Student: The target is a porin family protein from Bacteroidales.

Target sequence: MKKIIILSLFSLVSSLAMSQEAQAKNGTSAAEIIANILSNTGGGYSYDTDGNGQSQGFWVSTGYTFHVDEKLAVSPRLVYNWDNFSCDGGYSAEYKSLRVPVRADYSLVNNGTFGVGAYGGMDAEKIMRVSNNSYDSNVRPVQCSVFAGASMRIANRISANVGYRVGLLSFYKDGTGRNKGFEFSFNF

Starting minibinder: SDFSFRFEFEELSDDKWRVIMYINGNPVVIIITEYDDDDDDDDDYVVLEISYNGVTVAKLVAYADDDD

Modelled complex:
Amino acid sequence: MKKIIILSLFSLVSSLAMSQEAQAKNGTSAAEIIANILSNTGGGYSYDTDGNGQSQGFWVSTGYTFHVDEKLAVSPRLVYNWDNFSCDGGYSAEYKSLRVPVRADYSLVNNGTFGVGAYGGMDAEKIMRVSNNSYDSNVRPVQCSVFAGASMRIANRISANVGYRVGLLSFYKDGTGRNKGFEFSFNF
Amino acid sequence: SDFSFRFEFEELSDDKWRVIMYINGNPVVIIITEYDDDDDDDDDYVVLEISYNGVTVAKLVAYADDDD
């Protein structure tokens, strides 16, 4: 299976037109908003288990960063997530979901071209569809998780992230297992 | 530092959602469209189209191809 996660396109003509109009609300230009959104745009991979099976997730995201001060930033994001679950005995399922993380980042090292930081936050998730060999109505349609990790900015442009995410609710209505696992991601 | 954000979600069809992310009251519209064929040889993919002030500013495409 081959995944092509990211193709980011935006119009410089649109950005220039917006900048000239200066639709800024109190000094924020459209070009600055667009650049902020793009820096929160990217994709990732996750590997999770609930104790009985494993799932692999692929996701794409976008968002916006509010800078609280020179070290602390808060970023609401939107994630479209595509999960594949499997367990022993050959059962498998595919889940598609929307996730709204709110992530805080704290800068530990920043020399202008390279950065290292820690991040943490929580998300709410709506499972929109379960397909591929399942009518499993026992899955909770709403999930909640917390996460934490480390981030690195390379070449003053690309962020790479490694983190751990823990579900706060059991994945199945009648189950006791909660998803937990590692996340890896990139933002442009 | 005062800031606010809010999300609004609307399912437009079985395969299409509209999400509006308000950033300090400014709407950023994200249209999510799934292209999902029933186990054909065609690829499945999703498109996120992000717009601000009525103009598309970014489009993300993610493919799922089953022939490894």
């Amino acid at each position: 299976m081959k995944k092509i996660i990211i193709l980011s396109l935006f119009s410089l003509v649109s950005s220039l037109a917006m900048s000239q109009e200066a639709q800024a609300k109190n000094g924020t230009s459209a070009a600055e908003i667009i650049a902020n959104i793009l820096s929160n745009t990217g994709g990732g991979y996750s590997y999770d288990t609930d104790g009985n099976g494993q799932s692999q997730g692929f996701w794409v995201s976008t968002g916006y960063t509010f800078h609280v001060d020179e070290k602390l930033a808060v970023s609401p994001r939107l994630v479209y997530n595509w999960d594949n679950f499997s367990c022993d005995g050959g059962y498998s399922a595919e889940y598609k979901s929307l996730r709204v993380p709110v992530r805080a980042d704290y800068s530990l090292v920043n020399n202008g071209t390279f950065g290292v930081g820690a991040y943490g936050g929580m998300d709410a998730e709506k499972i929109m569809r379960v397909s591929n060999n399942s009518y499993d109505s026992n899955v909770r349609p709403v999930q909640c998780s917390v996460f934490a990790g480390a981030s690195m900015r390379i070449a003053n442009r690309i962020s790479a992230n490694v983190g751990y995410r823990v579900g706060l609710l059991s994945f199945y209505k009648d189950g006791t297992g909660r998803n937990k696992g590692f996340e890896f991601s990139f933002n442009f | 530092s005062d800031f606010s954000f809010r999300f609004e979600f609307e399912e437009l069809s079985d395969d299409k959602w509209r999400v509006i992310m308000y950033i300090n009251g400014n709407p950023v519209v994200i249209i999510i469209t799934e292209y999902d064929d029933d186990d054909d040889d065609d690829d499945d993919y999703v498109v996120l189209e992000i717009s601000y002030n009525g103009v598309t500013v970014a489009k993300l495409v993610a493919y799922a191809d089953d022939d490894d």

Tutor: All structures and outcomes here are computed, with binding judged from predicted interfaces rather than measured.

Student: What does V57I/D65E do to the binder in the first round?

Tutor: The modelled interaction stays about the same. Ile57 adds target Ile37 to valine's contact with Ile34, and both mutated residues gain backbone hydrogen bonds near the target's N-terminus. Binder Ala64 loses target Trp82, however. We keep the starting sequence as the working design.

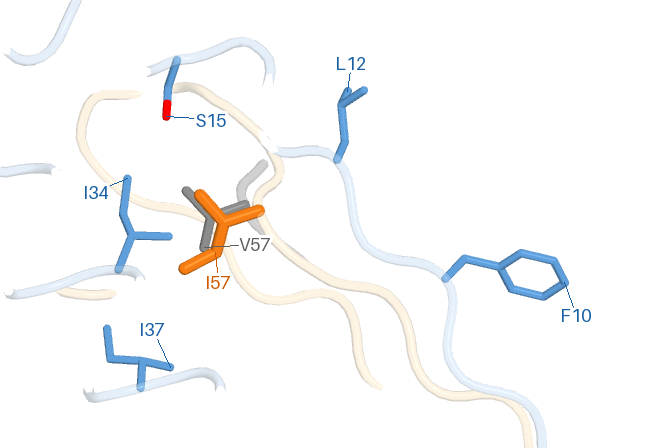
V57I near target Leu12, Ile34 and Ile37, with the old side chain gray, the new one orange and target residues blue. In every panel, a dashed line is a polar contact in that particular model; some don't hold up in repeat predictions, and the text doesn't count them.

Student: What about F5W, in the binder's first strand?

Tutor: The modelled interaction gets stronger, and this becomes the working design. Tryptophan meets the same target residues as phenylalanine: Phe66, Pro76 and Val102. The pose shifts, bringing binder Phe3 against target His67 and Val68 and adding a backbone hydrogen bond from binder Lys59 to target Phe10. The broader ring may cover this nonpolar patch better.

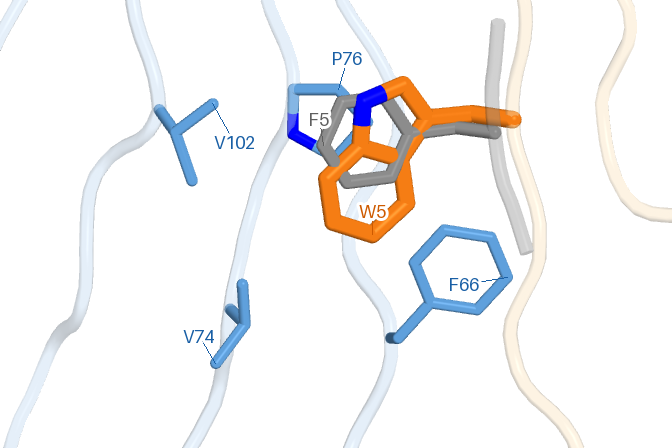
F5W with target Phe66, Val74, Pro76 and Val102.

Student: Next comes W17K/A64E.

Tutor: That pair makes the modelled interaction much weaker, so it is dropped. Lys17 still touches target Met128 and Glu64 still touches target Trp82, but Glu64 also sits near the target's negative Glu94. Charge repulsion could be responsible, as could losing the aromatic ring at 17; this round cannot separate them.

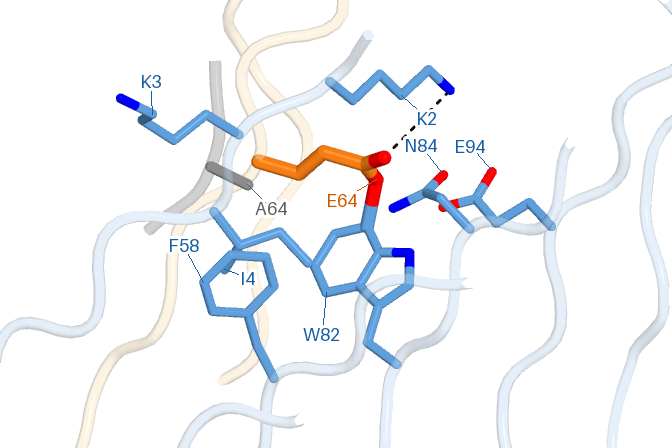
A64E with target Phe58, Trp82 and Glu94.

Student: How does I23Y fare in the second strand?

Tutor: The modelled interaction weakens sharply. Tyrosine keeps isoleucine's contacts with target Tyr64 and Phe66, adds Gly63 and Pro76, and hydrogen-bonds to the Pro76 backbone. Elsewhere, binder Tyr63 loses its backbone bond to target Ile6. Perhaps the bulky ring disturbs how the binder sits. Ile23 stays.

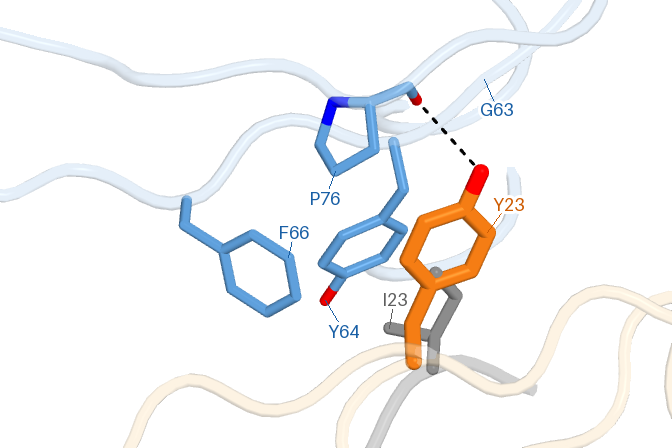
I23Y with target Gly63, Tyr64, Phe66 and Pro76.

Student: And W5M?

Tutor: The modelled interaction is far weaker, and the binder can no longer be placed reliably. Tryptophan lies against target Phe66, Pro76 and Val102, as phenylalanine did. Methionine is also hydrophobic, so I infer that this patch needs a flat, rigid ring. We retain Trp5.

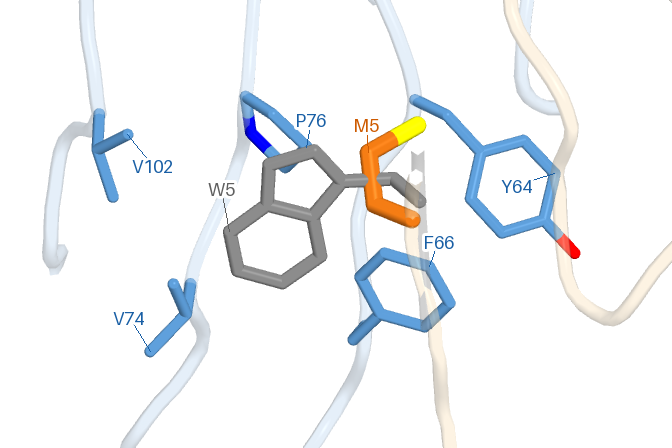
W5M with target Phe66, Pro76 and Val102.

Student: What happens with E34F, in the third strand?

Tutor: There is a large drop in the modelled interaction, with no trustworthy pose. Glu34 rests against target Tyr80, hydrogen-bonds to it and forms a salt bridge with target Arg129. Phenylalanine can make neither polar bond, which probably explains the loss. Glutamate remains.

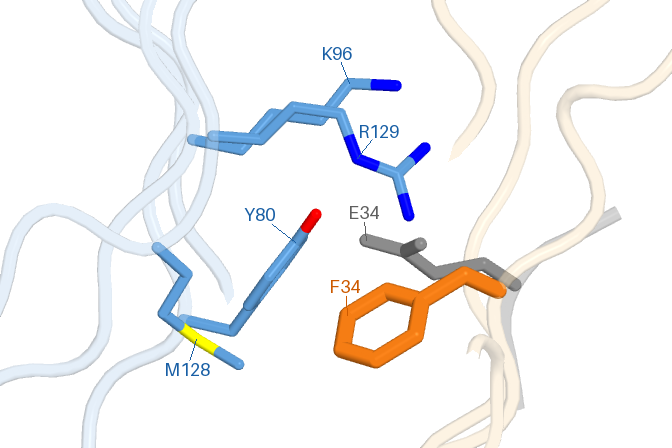
E34F with target Tyr80, Lys96, Met128 and Arg129.

Student: Take L60W, in the fifth strand.

Tutor: The modelled interaction gets plainly weaker, so we keep leucine. Both side chains touch target Leu9, Thr41 and Gly42, but tryptophan trades Val60 for Phe10 and Ser11. Binder residues 59, 61 and 63 also lose their backbone bonds to the target's N-terminal strand. The ring may be too large for the space leucine occupies.

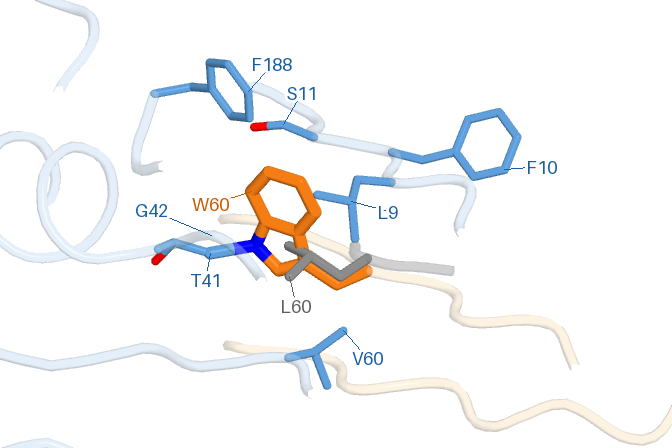
L60W with target Leu9, Phe10, Ser11, Thr41, Gly42 and Val60.

Student: What does E34R give?

Tutor: A much weaker modelled interaction, and a pose too uncertain to read. Arginine can form hydrogen bonds, but it puts a positive charge where glutamate paired with target Arg129, so repulsion is plausible. The working design keeps Glu34.

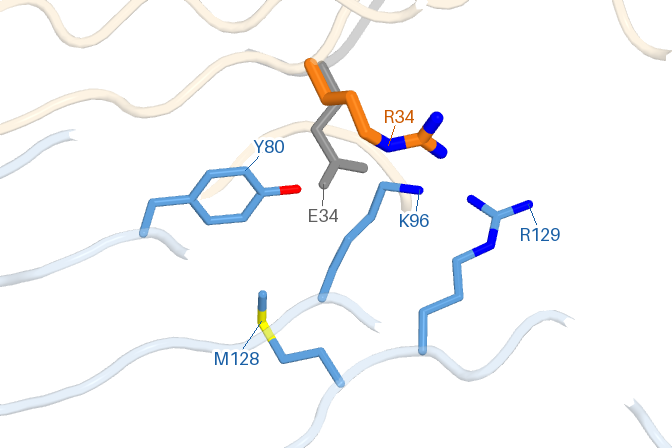
E34R with target Tyr80, Lys96 and Arg129.

Student: How about L48S, in the fourth strand?

Tutor: It makes little difference to the modelled interaction and is not adopted. Leucine lies against target Val60, which the small, polar serine only grazes. The same backbone bonds disappear as with L60W, so their loss alone probably does not explain that earlier result.

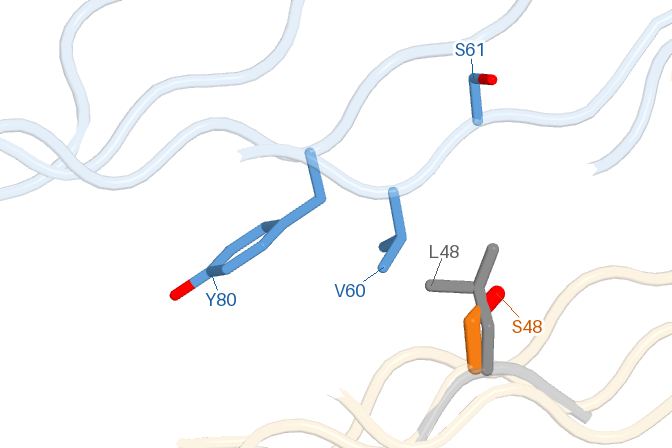
L48S with target Val60, Ser61 and Tyr80.

Student: Now V19Y/V57I?

Tutor: Together they leave the modelled interaction far weaker, and neither is kept. Tyr19 touches target Leu78, as valine did. In this design Val57 has backbone bonds to target Ser11 and Leu12; Ile57 loses them and swaps Leu38 for Ile37. Binder Phe3 also loses target His67 and Val68, and binder Phe7 loses target Pro76. Tyrosine may crowd the interface, but this round alone cannot assign the cause.

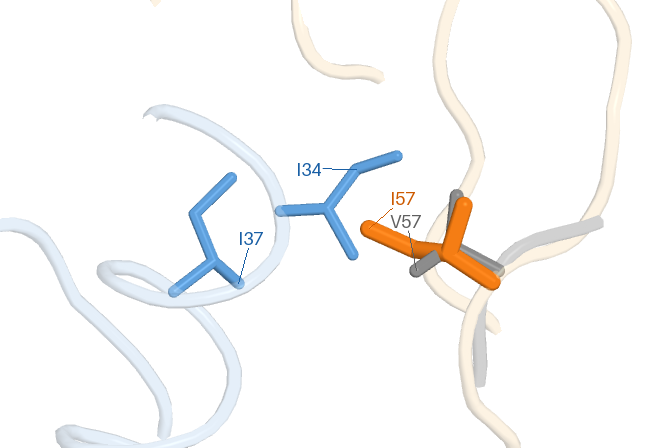
V57I with target Ile34 and Ile37, the old binder overlaid on the new pose.

Student: What comes of V61F?

Tutor: The modelled interaction holds roughly steady, and valine stays. Either residue makes a backbone hydrogen bond to target Ser8. That bond does not involve the side chain, which may be why a larger one matters so little.

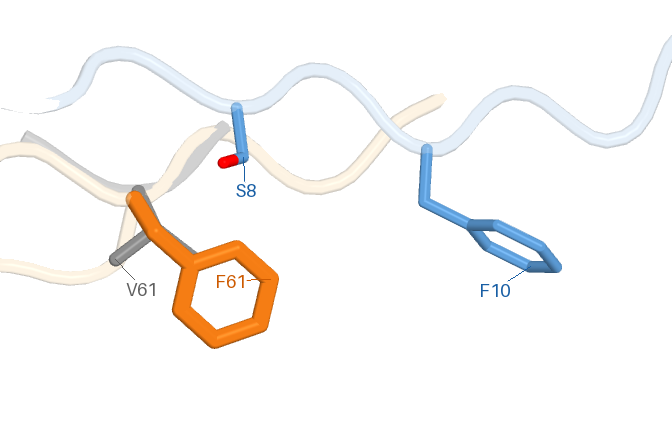
V61F with target Ser8 and Phe10.

Student: And N26H?

Tutor: There is no real change in the modelled interaction, so Asn26 remains. Histidine preserves the contact with target Ile33 but gives up the hydrogen bond to the backbone of target Lys25. Binder Asp15 also loses a salt bridge with target Arg129. Neither bond appears essential.

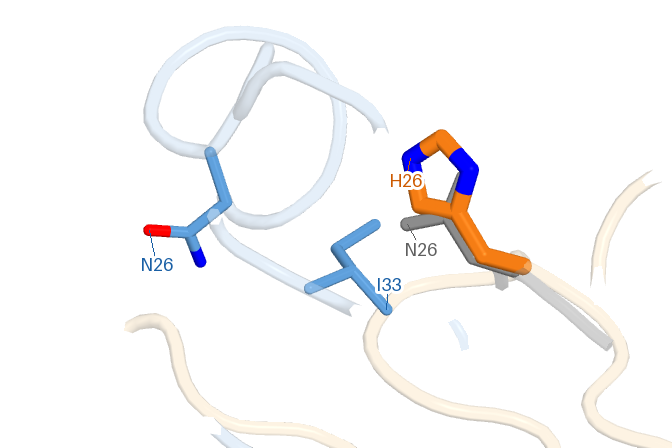
N26H with target Asn26 and Ile33, the old binder overlaid on the new pose.

Student: What about D65N, near the binder's tail?

Tutor: The modelled interaction is essentially unchanged. Aspartate only brushes target Lys2, Lys3 and Ile4, and asparagine finds no consistent partner. The charge seems to contribute little here, and the mutation is set aside.

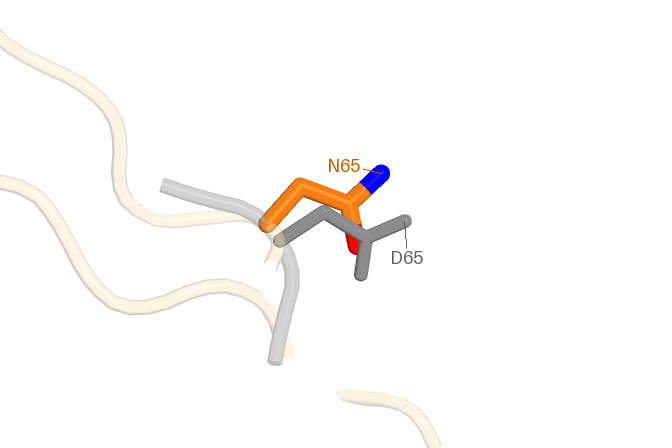
D65N, the old binder overlaid on the new pose, with no target residue near enough to draw.

Student: What does V57I do on its own?

Tutor: It strengthens the modelled interaction and joins F5W in the working design. Again, the backbone bonds to target Ser11 and Leu12 go, and the side chain moves from target Ile34 and Leu38 to Ile34 and Ile37. The extra methyl group may suit these helical isoleucines, though the contacts do not fully explain the gain. This points to V19Y as the problem in the V19Y/V57I pair. The neutral first round included D65E and lacked Trp5, so context may matter.

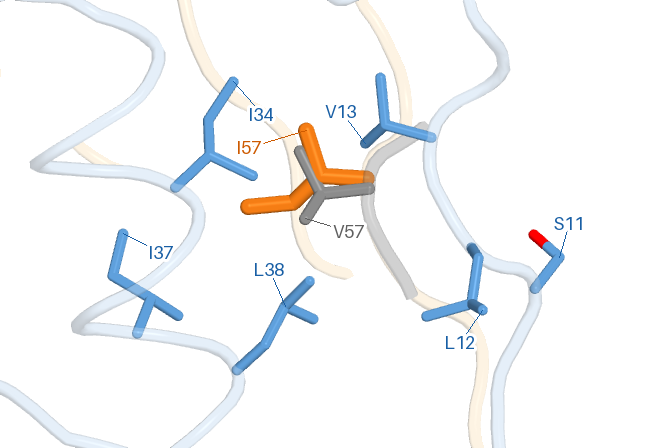
V57I with target Ser11, Leu12, Ile34, Ile37 and Leu38.

Student: How does A62M/A64S turn out?

Tutor: The modelled interaction gets stronger, and both mutations are carried forward. Ala62 hardly reaches the target, whereas Met62 extends to its Ile4, Phe58, Trp59, Tyr80 and Trp82. Ser64 keeps alanine's contact with target Trp82, which binder Asp44 now touches too. A flexible, nonpolar methionine among aromatic rings is an appealing explanation, but neither mutation is tested alone.

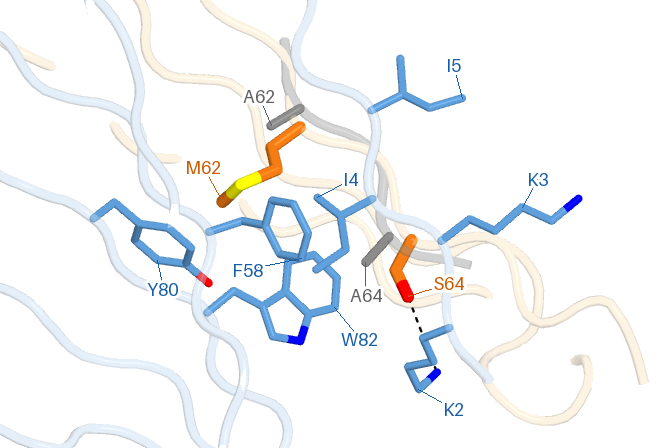
A62M/A64S with target Ile4, Phe58, Tyr80 and Trp82.

Student: Then K59T?

Tutor: The modelled interaction is about level with the working design's, so lysine stays. The residue's backbone bond moves from target Leu9 to Phe10. As at binder position 61, the main chain seems to do the work.

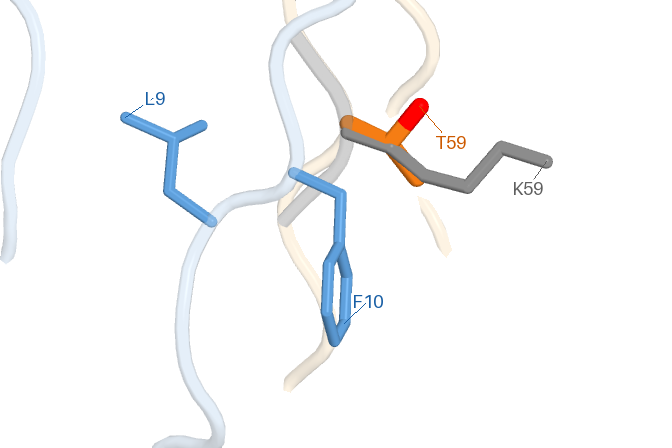
K59T with target Leu9 and Phe10.

Student: And E34F on this working design?

Tutor: Once more the modelled interaction is much weaker, and it is rejected. This time the contacts are readable: phenylalanine lies against target Tyr80 and Met128, without glutamate's hydrogen bond or salt bridge. Binder Asp36 pairs with target Arg129 instead, and binder Asp44 with target Lys96, but these apparently cannot compensate.

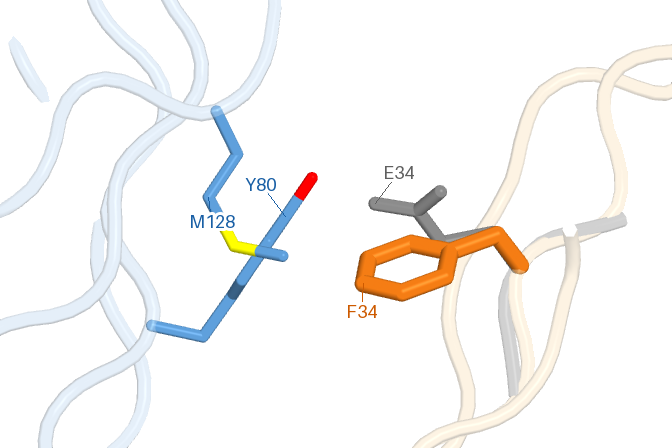
E34F with target Tyr80 and Met128, the old binder overlaid on the new pose.

Student: Which design is best overall?

Tutor: The one carrying F5W/V57I/A62M/A64S. Its modelled interaction is far stronger than the starting design's, and its interface is confidently predicted.

Final sequence: SDFSWRFEFEELSDDKWRVIMYINGNPVVIIITEYDDDDDDDDDYVVLEISYNGVTIAKLVMYSDDDD

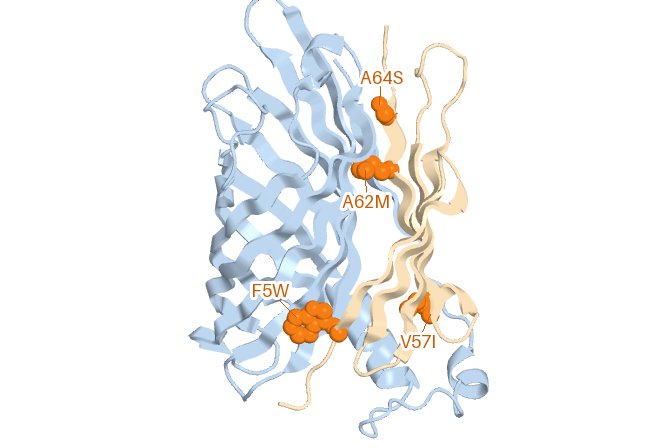
The final complex, with the target pale blue, the binder pale orange and side chains that differ from the start as orange spheres.

Student: So what does this target want from a binder?

Tutor: The predictions favor a broad hydrophobic face with a well-placed negative charge. Binder position 5 needs an aromatic ring, preferably tryptophan, against target Phe66, Pro76 and Val102, with binder Phe3, Phe7 and Phe9 extending that surface. Position 34 needs glutamate for target Tyr80 and Arg129. Ile57 suits target Ile34 and Ile37, while Met62 with Ser64 suits the aromatic cluster around target Trp82. The binder's fifth strand pairs with the target's N-terminal strand through its backbone, and positions 59, 61 and 65 tolerate the substitutions tried, as do 26 and 48 elsewhere.

The predictions argue against methionine at binder position 5, phenylalanine or arginine at 34, and the W17K/A64E combination. They also favor aliphatic side chains at 23, 60 and probably 19, where large rings weaken the modelled interaction even when they reach more of the target.